# A nanobody against a DUF386 family protein

The nanobody covered a mixed surface on its target, a DUF386 family protein from Halanaerobiaceae. A hydrophobic patch of phenylalanine, leucine and isoleucine lay among acidic side chains, lysines, tyrosines and exposed backbone.

Target sequence: MIASNILNYKKYILNNNFKIGFEYLIKENLEDLPYGKYNVNDNILIIKETYDTLYLGETFWEAHEKFIDIQFILNGEEKIAYSPINILNEIVYNNKNDLKILKGEVKSFVHLKNNDFAIFFPEDAHMSGLNPEETRVAVEKIIIKIKI

Starting nanobody: QVQLVESGGGSVQAGGSLRLSCAASGYTDDILSMGWFRQAPGKEREGVAALFKLIERKYYADSVKGRFTVSLDNAKNTVYLQMNSLKPEDTALYYCAASDRRFRGTIKEANAQYWGQGTQVTVSA

Predicted structure:
Amino acid sequence: MIASNILNYKKYILNNNFKIGFEYLIKENLEDLPYGKYNVNDNILIIKETYDTLYLGETFWEAHEKFIDIQFILNGEEKIAYSPINILNEIVYNNKNDLKILKGEVKSFVHLKNNDFAIFFPEDAHMSGLNPEETRVAVEKIIIKIKI
Amino acid sequence: QVQLVESGGGSVQAGGSLRLSCAASGYTDDILSMGWFRQAPGKEREGVAALFKLIERKYYADSVKGRFTVSLDNAKNTVYLQMNSLKPEDTALYYCAASDRRFRGTIKEANAQYWGQGTQVTVSA
């Protein structure tokens, strides 16, 4: 798992697909991009979404087997719980949507603000969209899914 | 594409009950979330209830919590909204919505991908 600011993105270009994904964040007018999914190519999917943040009891652990997640905060802020998947208990894996749902104790968080990102590899579980403090905050997020 | 068809709307007196149905058809294999929105005259459309199908996690607007129940019949690809203890304030056009992503706990219209045409619910005093 990696957490950083977009100003450092060049340090995290692990391959050409990461380069394409991060350059999408830099070069595109993300504010005017409609919410939804966008296939950049066969290996890269972009998702723009919005939500109000949640209390711990309102969501669940998730992970992905076929894609790496780059989660970028376009507007707002949130905490994301992090865990290695090997200490959690898998409940279900939906192959079609590449979505693993897990159960387990929350031990650590990363705090993301405007223009921060986190990278979650298949071994990294996350519980995203958590309240940064005591109350809900509106968030706009870009998720870049990179095929393994 | 996904098609959503609502039914079960109608008129009822305050304190009554109605059950809305939303049948999903077409390319539904990717749908992870289904939910209900409503729009009263002169107001913005608001989220009412939503369901995440993989683990059947349910979310409700505060204004309907305890009175409304969302449920799923996987065999029929149909989501229901059981509305009990109806109030005149519940009068609205009710829309079914679906997405290939989850609706978060605060149900946002912006994340809905597919919409039904709506079914009218009228609650008289």
């Amino acid at each position: 798992m990696i957490a950083s600011n977009i100003l450092n993105y060049k340090k995290y270009i692990l391959n050409n697909n990461f380069k394409i994904g991060f350059e999408y964040l830099i070069k595109e007018n993300l504010e005017d991009l409609p919410y939804g999914k966008y296939n950049v190519n066969d290996n890269i999917l972009i998702i723009k979404e919005t939500y109000d943040t949640l209390y711990l009891g309102e969501t669940f652990w998730e992970a992905h087997e076929k894609f790496i997640d780059i989660q970028f905060i376009l507007n707002g802020e949130e905490k994301i719980a992090y865990s290695p998947i090997n200490i959690l208990n898998e409940i279900v894996y939906n192959n079609k949507n590449d979505l693993k749902i897990l159960k387990g104790e929350v031990k650590s968080f990363v705090h993301l603000k405007n223009n921060d990102f986190a990278i979650f590899f298949p071994e990294d579980a996350h519980m995203s969209g958590l309240n940064p403090e005591e109350t809900r905050v509106a968030v706009e997020k870009i998720i870049i899914k990179i095929k393994i | 594409q996904v098609q959503l068809v609502e039914s079960g709307g109608g008129s009822v007196q305050a304190g009554g009950s109605l059950r809305l149905s939303c049948a999903a058809s077409g390319y539904t294999d990717d749908i992870l979330s289904m939910g209900w929105f409503r729009q009263a005259p002169g107001k913005e459309r608001e989220g009412v209830a939503a369901l995440f199908k993989l683990i059947e996690r349910k979310y409700y607007a505060d204004s309907v919590k305890g009175r409304f129940t969302v449920s799923l019949d996987n065999a029929k690809n149909t989501v229901y909204l059981q509305m009990n203890s109806l109030k005149p304030e519940d009068t609205a056009l009710y829309y079914c919505a679906a997405s290939d992503r989850r609706f978060r706990g605060t149900i946002k219209e912006a994340n809905a991908q597919y919409w039904g045409q709506g079914t009218q619910v009228t609650v008289s005093a």

The structures and binding effects described here, however plausible, were computed and not measured. Numbering is sequential along each chain and follows no antibody scheme. Every substitution was in the binder, and each mutant was built on the running best and compared with it.

## Phe52Tyr/Asp100Gln

In CDR2, Phe52 rested on the target's hydrophobic patch of Phe60, Leu99 and Ile101, while Asp100 in CDR3 formed a salt bridge with target Lys37. The calculation strongly disfavored this mutant. No reliable bound arrangement emerged, so a buried hydroxyl and a lost charge pair were only possible explanations.

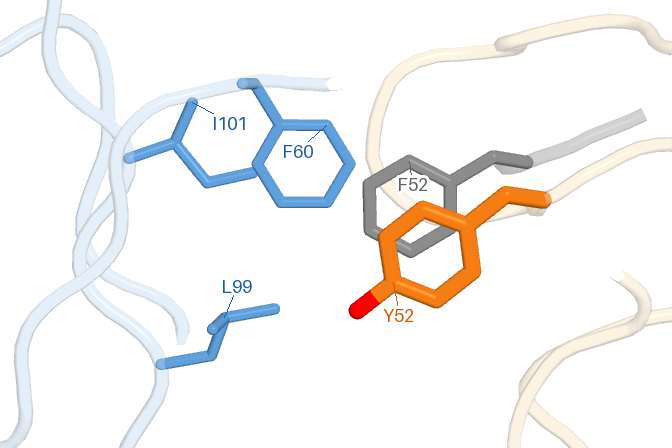
Phe52Tyr is shown with the old side chain gray, the new one orange, and target Phe60, Leu99 and Ile101 blue. Dashes in these pictures mark polar contacts in a single prediction; a bond that most other predictions lack is treated as absent in the text.

## Leu32Lys/Tyr59Phe

Leu32 in CDR1 touched target Asn97, and Tyr59 in CDR2 hydrogen-bonded to the backbone of target Glu58. The pair was predicted to weaken binding. Lys32 sat near target Lys37, and Phe59 touched Glu58 without the hydrogen bond, so charge repulsion or the missing hydroxyl may have been responsible.

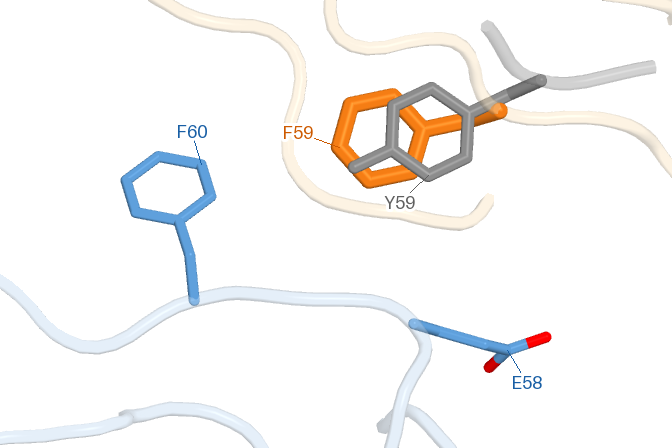
Tyr59Phe is shown with target Glu58 and Phe60.

## Leu54Tyr/Asn111Ser

Binder Leu54 in CDR2 lay against target Asn94, Leu99 and Ile101, and Asn111 in CDR3 hydrogen-bonded to the backbone of target Thr50. Predicted binding weakened greatly. Tyr54 reached only target Val92, Ser111 found no lasting partner, and the nanobody shifted, losing backbone hydrogen bonds to target Glu58 and Asp52. The ring may have fitted poorly, and serine was perhaps too short.

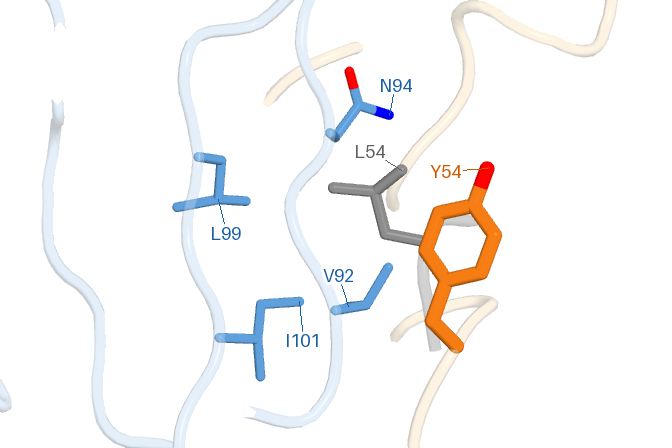
Leu54Tyr is shown with target Val92, Asn94, Leu99 and Ile101.

## Leu32Gln/Arg102Ile/Thr106Ile

Leu32 contacted target Asn97. In CDR3, Arg102 lay on target Phe60 and paired with Glu62, while Thr106 hydrogen-bonded to the backbone of target Asp52. The calculation favored this mutant, which replaced the starting design as the running best.

Gln32 kept the Asn97 contact, Ile102 touched target Phe60 and Leu99, and Ile106 had no steady partner. Binder Arg104 left target Tyr51 and took over the Glu62 salt bridge. Covering more of the patch while Glu62 stayed paired may have outweighed the lost hydrogen bond.

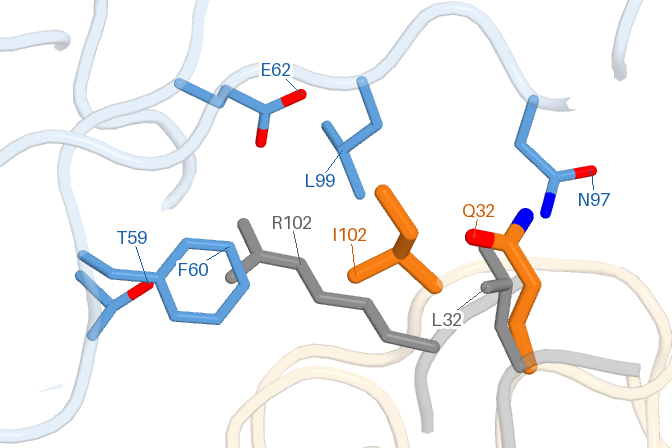
Arg102Ile and Leu32Gln are shown with target Phe60, Glu62, Asn97 and Leu99.

## Asp30Ser/Ile107Pro

Asp30 in CDR1 formed a salt bridge with target Lys96, whereas Ile107 in CDR3 made no lasting target contact. The substitutions were predicted to strengthen binding and were carried forward.

Ser30 only grazed Lys96, and Pro107 stayed off the target. Binder Leu54 and Arg104 gained contact with target Ile101 and Tyr51, respectively, while Asp100 lost its salt bridge and Ile102 left target Leu99. These contacts did not clearly explain the gain, though proline may have stiffened the loop in a useful shape.

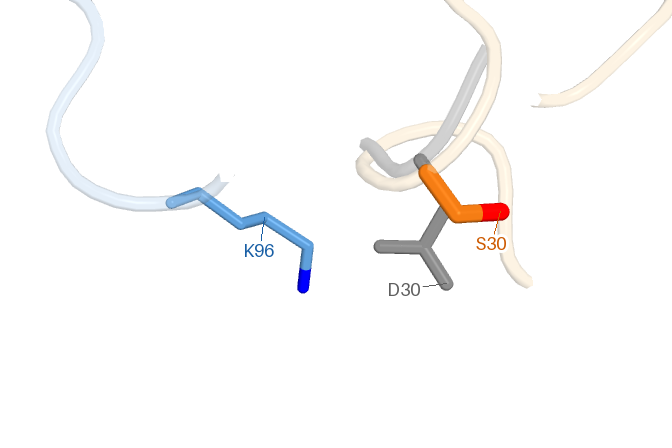
Asp30Ser is shown with target Lys96.

## Phe103Trp/Asn111Gln

Phe103 in CDR3 had no steady target partner, and Asn111 bonded to the backbone of target Thr50. This mutant was heavily disfavored by the calculation. Trp103 remained unengaged, while Gln111 kept the bond and leaned on target Thr50 and Tyr51. Target Glu49 switched partners from binder Arg104 to Arg101, suggesting that the larger side chains disturbed CDR3.

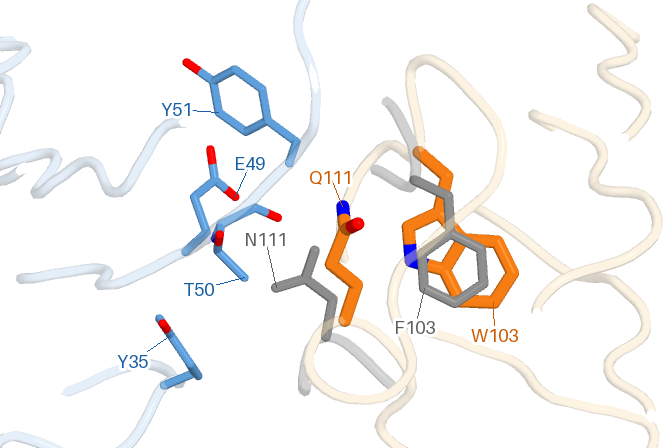
Asn111Gln and Phe103Trp are shown with target Tyr35, Glu49, Thr50 and Tyr51.

## Phe52Tyr/Leu54Met/Gly105Phe

Binder Phe52 and Leu54 shared the hydrophobic patch, and Gly105 in CDR3 brushed the target's own Leu54. Binding was predicted to weaken sharply. Tyr52 kept the patch contacts and Phe105 reached target Tyr51 and Leu54, but Met54 lost target Leu99 and Ile101, and binder Tyr59 lost its hold on Glu58. The added ring apparently could not offset a poorer CDR2 fit.

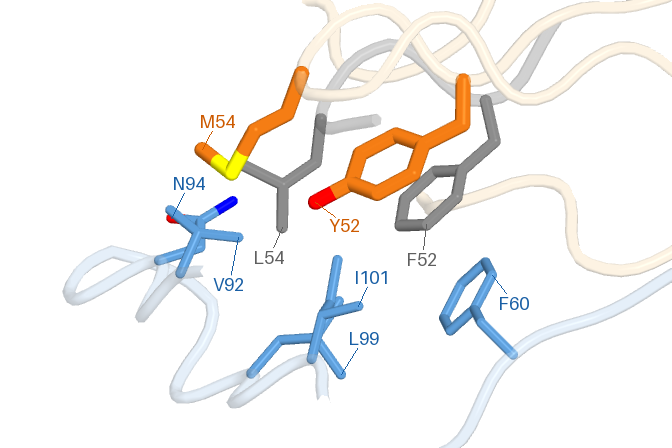
Phe52Tyr and Leu54Met are shown with target Phe60, Val92, Asn94, Leu99 and Ile101.

## Asp100Asn/Asn111Gln

Asp100 lay against target Lys37 and bonded to it through backbone, while Asn111 bonded to target Thr50. The calculation strongly disfavored these conservative substitutions. Asn100 scarcely reached Lys37, and Gln111 touched Thr50 without a hydrogen bond. As in the previous Gln111 mutant, binder Arg104 lost target Glu49, hinting that the extra methylene displaced the loop.

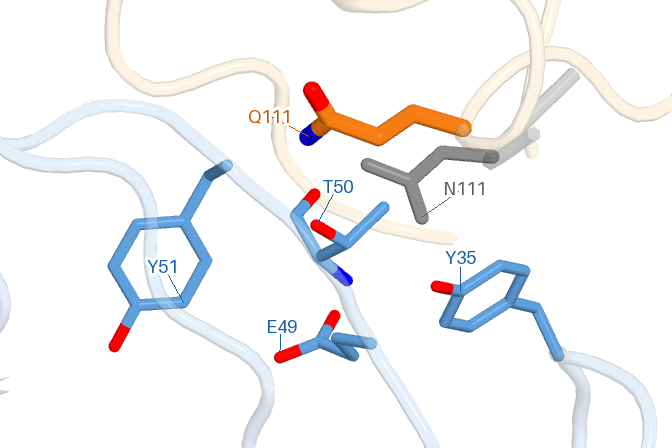
Asn111Gln is shown with target Tyr35, Glu49, Thr50 and Tyr51.

## Tyr59His/Asp100Thr/Arg101Thr

Tyr59 bonded to target Glu58, Asp100 touched target Lys37, and Arg101 in CDR3 lay against target Lys37 and Ile47. Predicted binding was essentially unchanged, and the running best stood. His59 preserved the backbone hydrogen bond and added contact with target Leu54, while both threonines only skimmed the surface. Close contact around Lys37 thus seemed dispensable, unless histidine compensated.

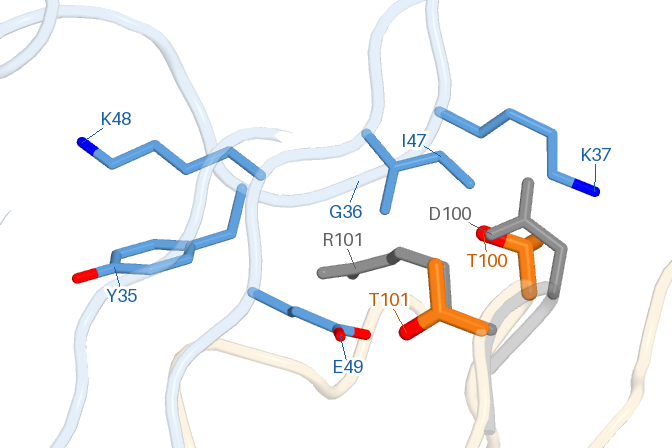
Arg101Thr and Asp100Thr are shown with target Gly36, Lys37, Ile47 and Glu49.

## Phe52Asp/Arg57Asp

Phe52 covered the patch, and Arg57 in CDR2 hydrogen-bonded to the backbone of target Gly57. The mutant was disfavored by the calculation. Binder Asp52 made no lasting contact, and Asp57 hardly met target Phe60. Carboxylates are costly to strip of water and probably suited this greasy surface with acidic neighbors poorly.

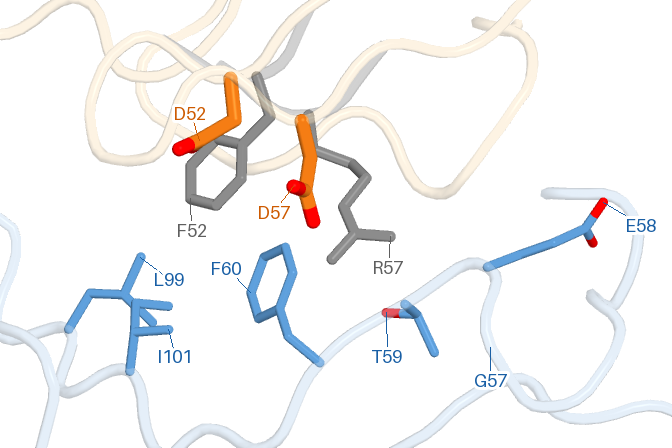
Phe52Asp and Arg57Asp are shown with target Gly57, Glu58, Phe60, Leu99 and Ile101.

## Phe52His/Tyr59Phe/Gly105Ala

Phe52 sat on the patch, Tyr59 bonded to target Glu58, and Gly105 grazed target Leu54. The combination was predicted to weaken binding greatly. No dependable complex was obtained, leaving the cause open: a more polar ring on the patch, a missing hydroxyl and a less flexible loop were all candidates.

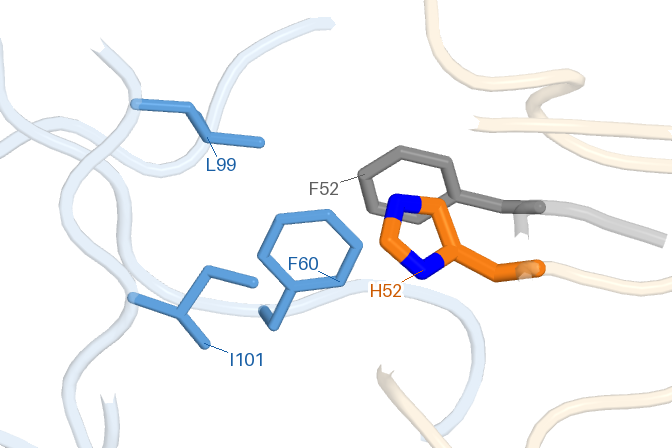
Phe52His is shown with target Phe60, Leu99 and Ile101.

## Phe52Val/Arg101Leu/Arg104Asn

Phe52 spanned the patch, and Arg101 touched target Lys37 and Ile47. Arg104 in CDR3 formed salt bridges with target Glu49 and Glu62 and rested on Tyr51. The calculation disfavored this mutant. Of those target partners, Val52 kept only Phe60, Leu101 only Ile47, and Asn104 only Tyr51. Reduced hydrophobic cover and the lost salt bridges likely both contributed.

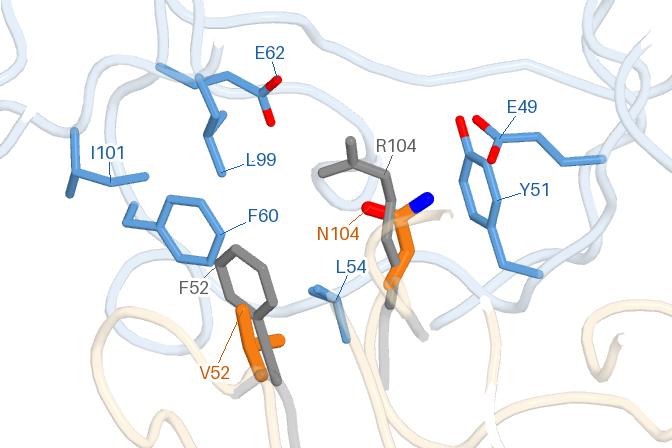
Arg104Asn and Phe52Val are shown with target Glu49, Tyr51, Phe60, Glu62, Leu99 and Ile101.

## Phe52Tyr/Arg57Pro/Asp100Gly

Phe52 occupied the patch, Arg57 bonded to target Gly57, and Asp100 contacted target Lys37. Predicted binding fell steeply. Tyr52 retained only target Phe60, which Pro57 also touched, and Gly100 made only glancing contact. The hydroxyl may have unseated the ring, although proline and glycine could also have altered the backbone.

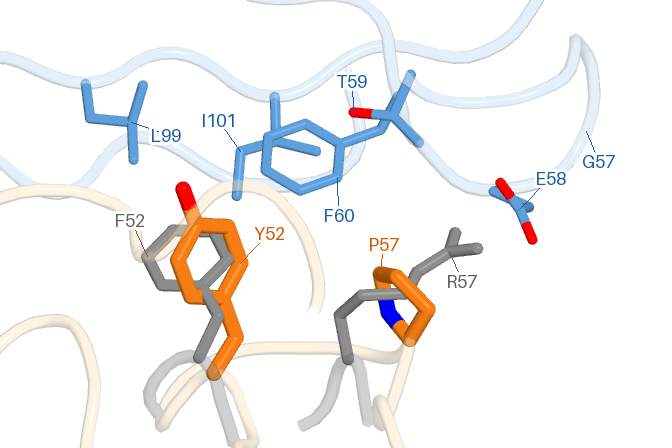
Phe52Tyr and Arg57Pro are shown with target Gly57, Phe60, Leu99 and Ile101.

## Phe52Tyr/Tyr59Trp

Phe52 touched target Phe60, Leu99 and Ile101, while Tyr59 both lay against and bonded to target Glu58. The pair was strongly disfavored by the calculation. Tyr52 lost Ile101, and Trp59 kept only the hydrogen bond. Every Tyr52 mutant had fared badly, suggesting that a hydroxyl was unwelcome there, though it was never tested alone.

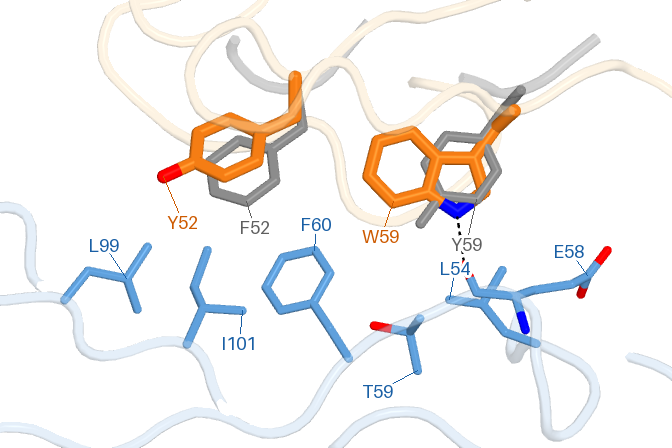
Phe52Tyr and Tyr59Trp are shown with target Glu58, Phe60, Leu99 and Ile101.

## Arg57Leu/Arg101Ile/Ala112Val

Arg57 bonded to the backbone of target Gly57, Arg101 touched target Lys37 and Ile47, and Ala112 in CDR3 had no steady target contact. This mutant was predicted to strengthen binding and became the running best.

Leu57 settled on target Phe60, Ile101 kept Lys37, and Val112 stayed off the target. Leucine plausibly extended the hydrophobic contact, and removing a positive charge beside Lys37 may have helped, but the contributions could not be separated.

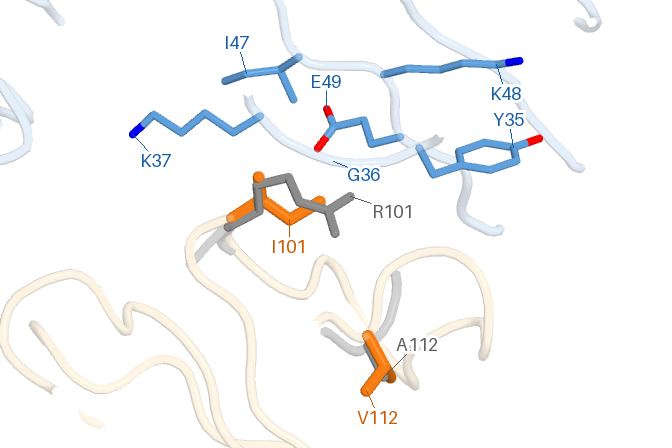
Arg101Ile and Ala112Val are shown with target Tyr35, Lys37, Ile47 and Glu49.

## Asp29Ser/Leu54Ile

Asp29 in CDR1 formed a salt bridge with target Lys96, and binder Leu54 touched target Val92, Asn94, Leu99 and Ile101. The calculation was about neutral, and the substitutions were not kept. Ser29 merely brushed target Lys96 and Asn97, and Ile54 retained only Val92 and Asn94. The contacts did not explain why these losses cost so little.

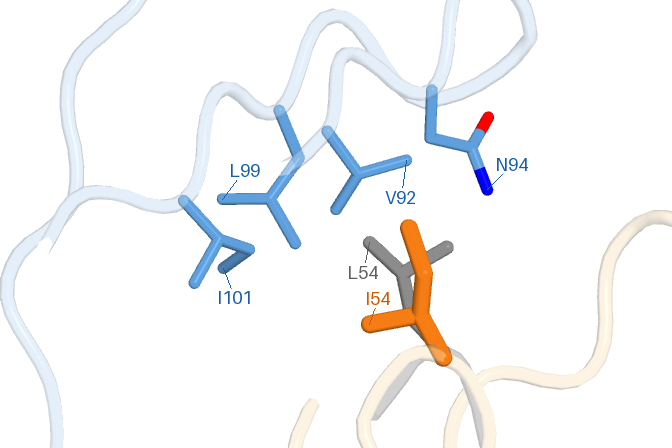
Leu54Ile is shown with target Val92, Asn94, Leu99 and Ile101.

## The final design

The overall best carried Asp30Ser/Leu32Gln/Arg57Leu/Arg101Ile/Arg102Ile/Thr106Ile/Ile107Pro/Ala112Val and was strongly favored by the calculation over the start.

Final nanobody: QVQLVESGGGSVQAGGSLRLSCAASGYTDSIQSMGWFRQAPGKEREGVAALFKLIELKYYADSVKGRFTVSLDNAKNTVYLQMNSLKPEDTALYYCAASDIIFRGIPKEANVQYWGQGTQVTVSA

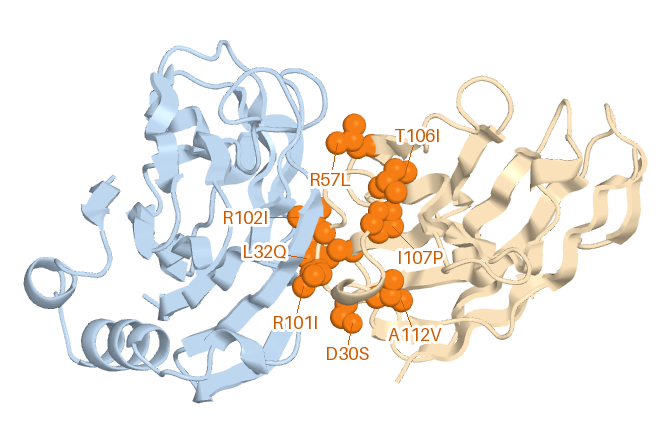
The final complex is shown with the target pale blue, the binder pale orange, and side chains that differ from the start as orange spheres.

## What this target wanted from a binder

The predictions favored nonpolar cover over target Phe60, Leu99 and Ile101, supplied by binder Phe52 and the aliphatic Leu54, Ile55, Leu57 and Ile102. Around that core, the favored design paired binder Arg104 with target Glu49 and Glu62, and binder Lys108 with target Asp52. It reached the target backbone at Glu58 through a hydrogen-bonding ring at binder position 59 (tyrosine, with histidine apparently tolerated) and at Thr50 through the short amide of Asn111. Contacts with target Lys37 and Lys96 appeared more negotiable.

Because substitutions always came in groups, lessons about single positions remained inferences. The predictions argued against polar or smaller replacements for Phe52, even tyrosine, and against changing the length of Asn111. They also disfavored mutants with tyrosine or methionine at binder position 54, phenylalanine or tryptophan at 59, lysine at 32, or a neutral amide in place of Arg104.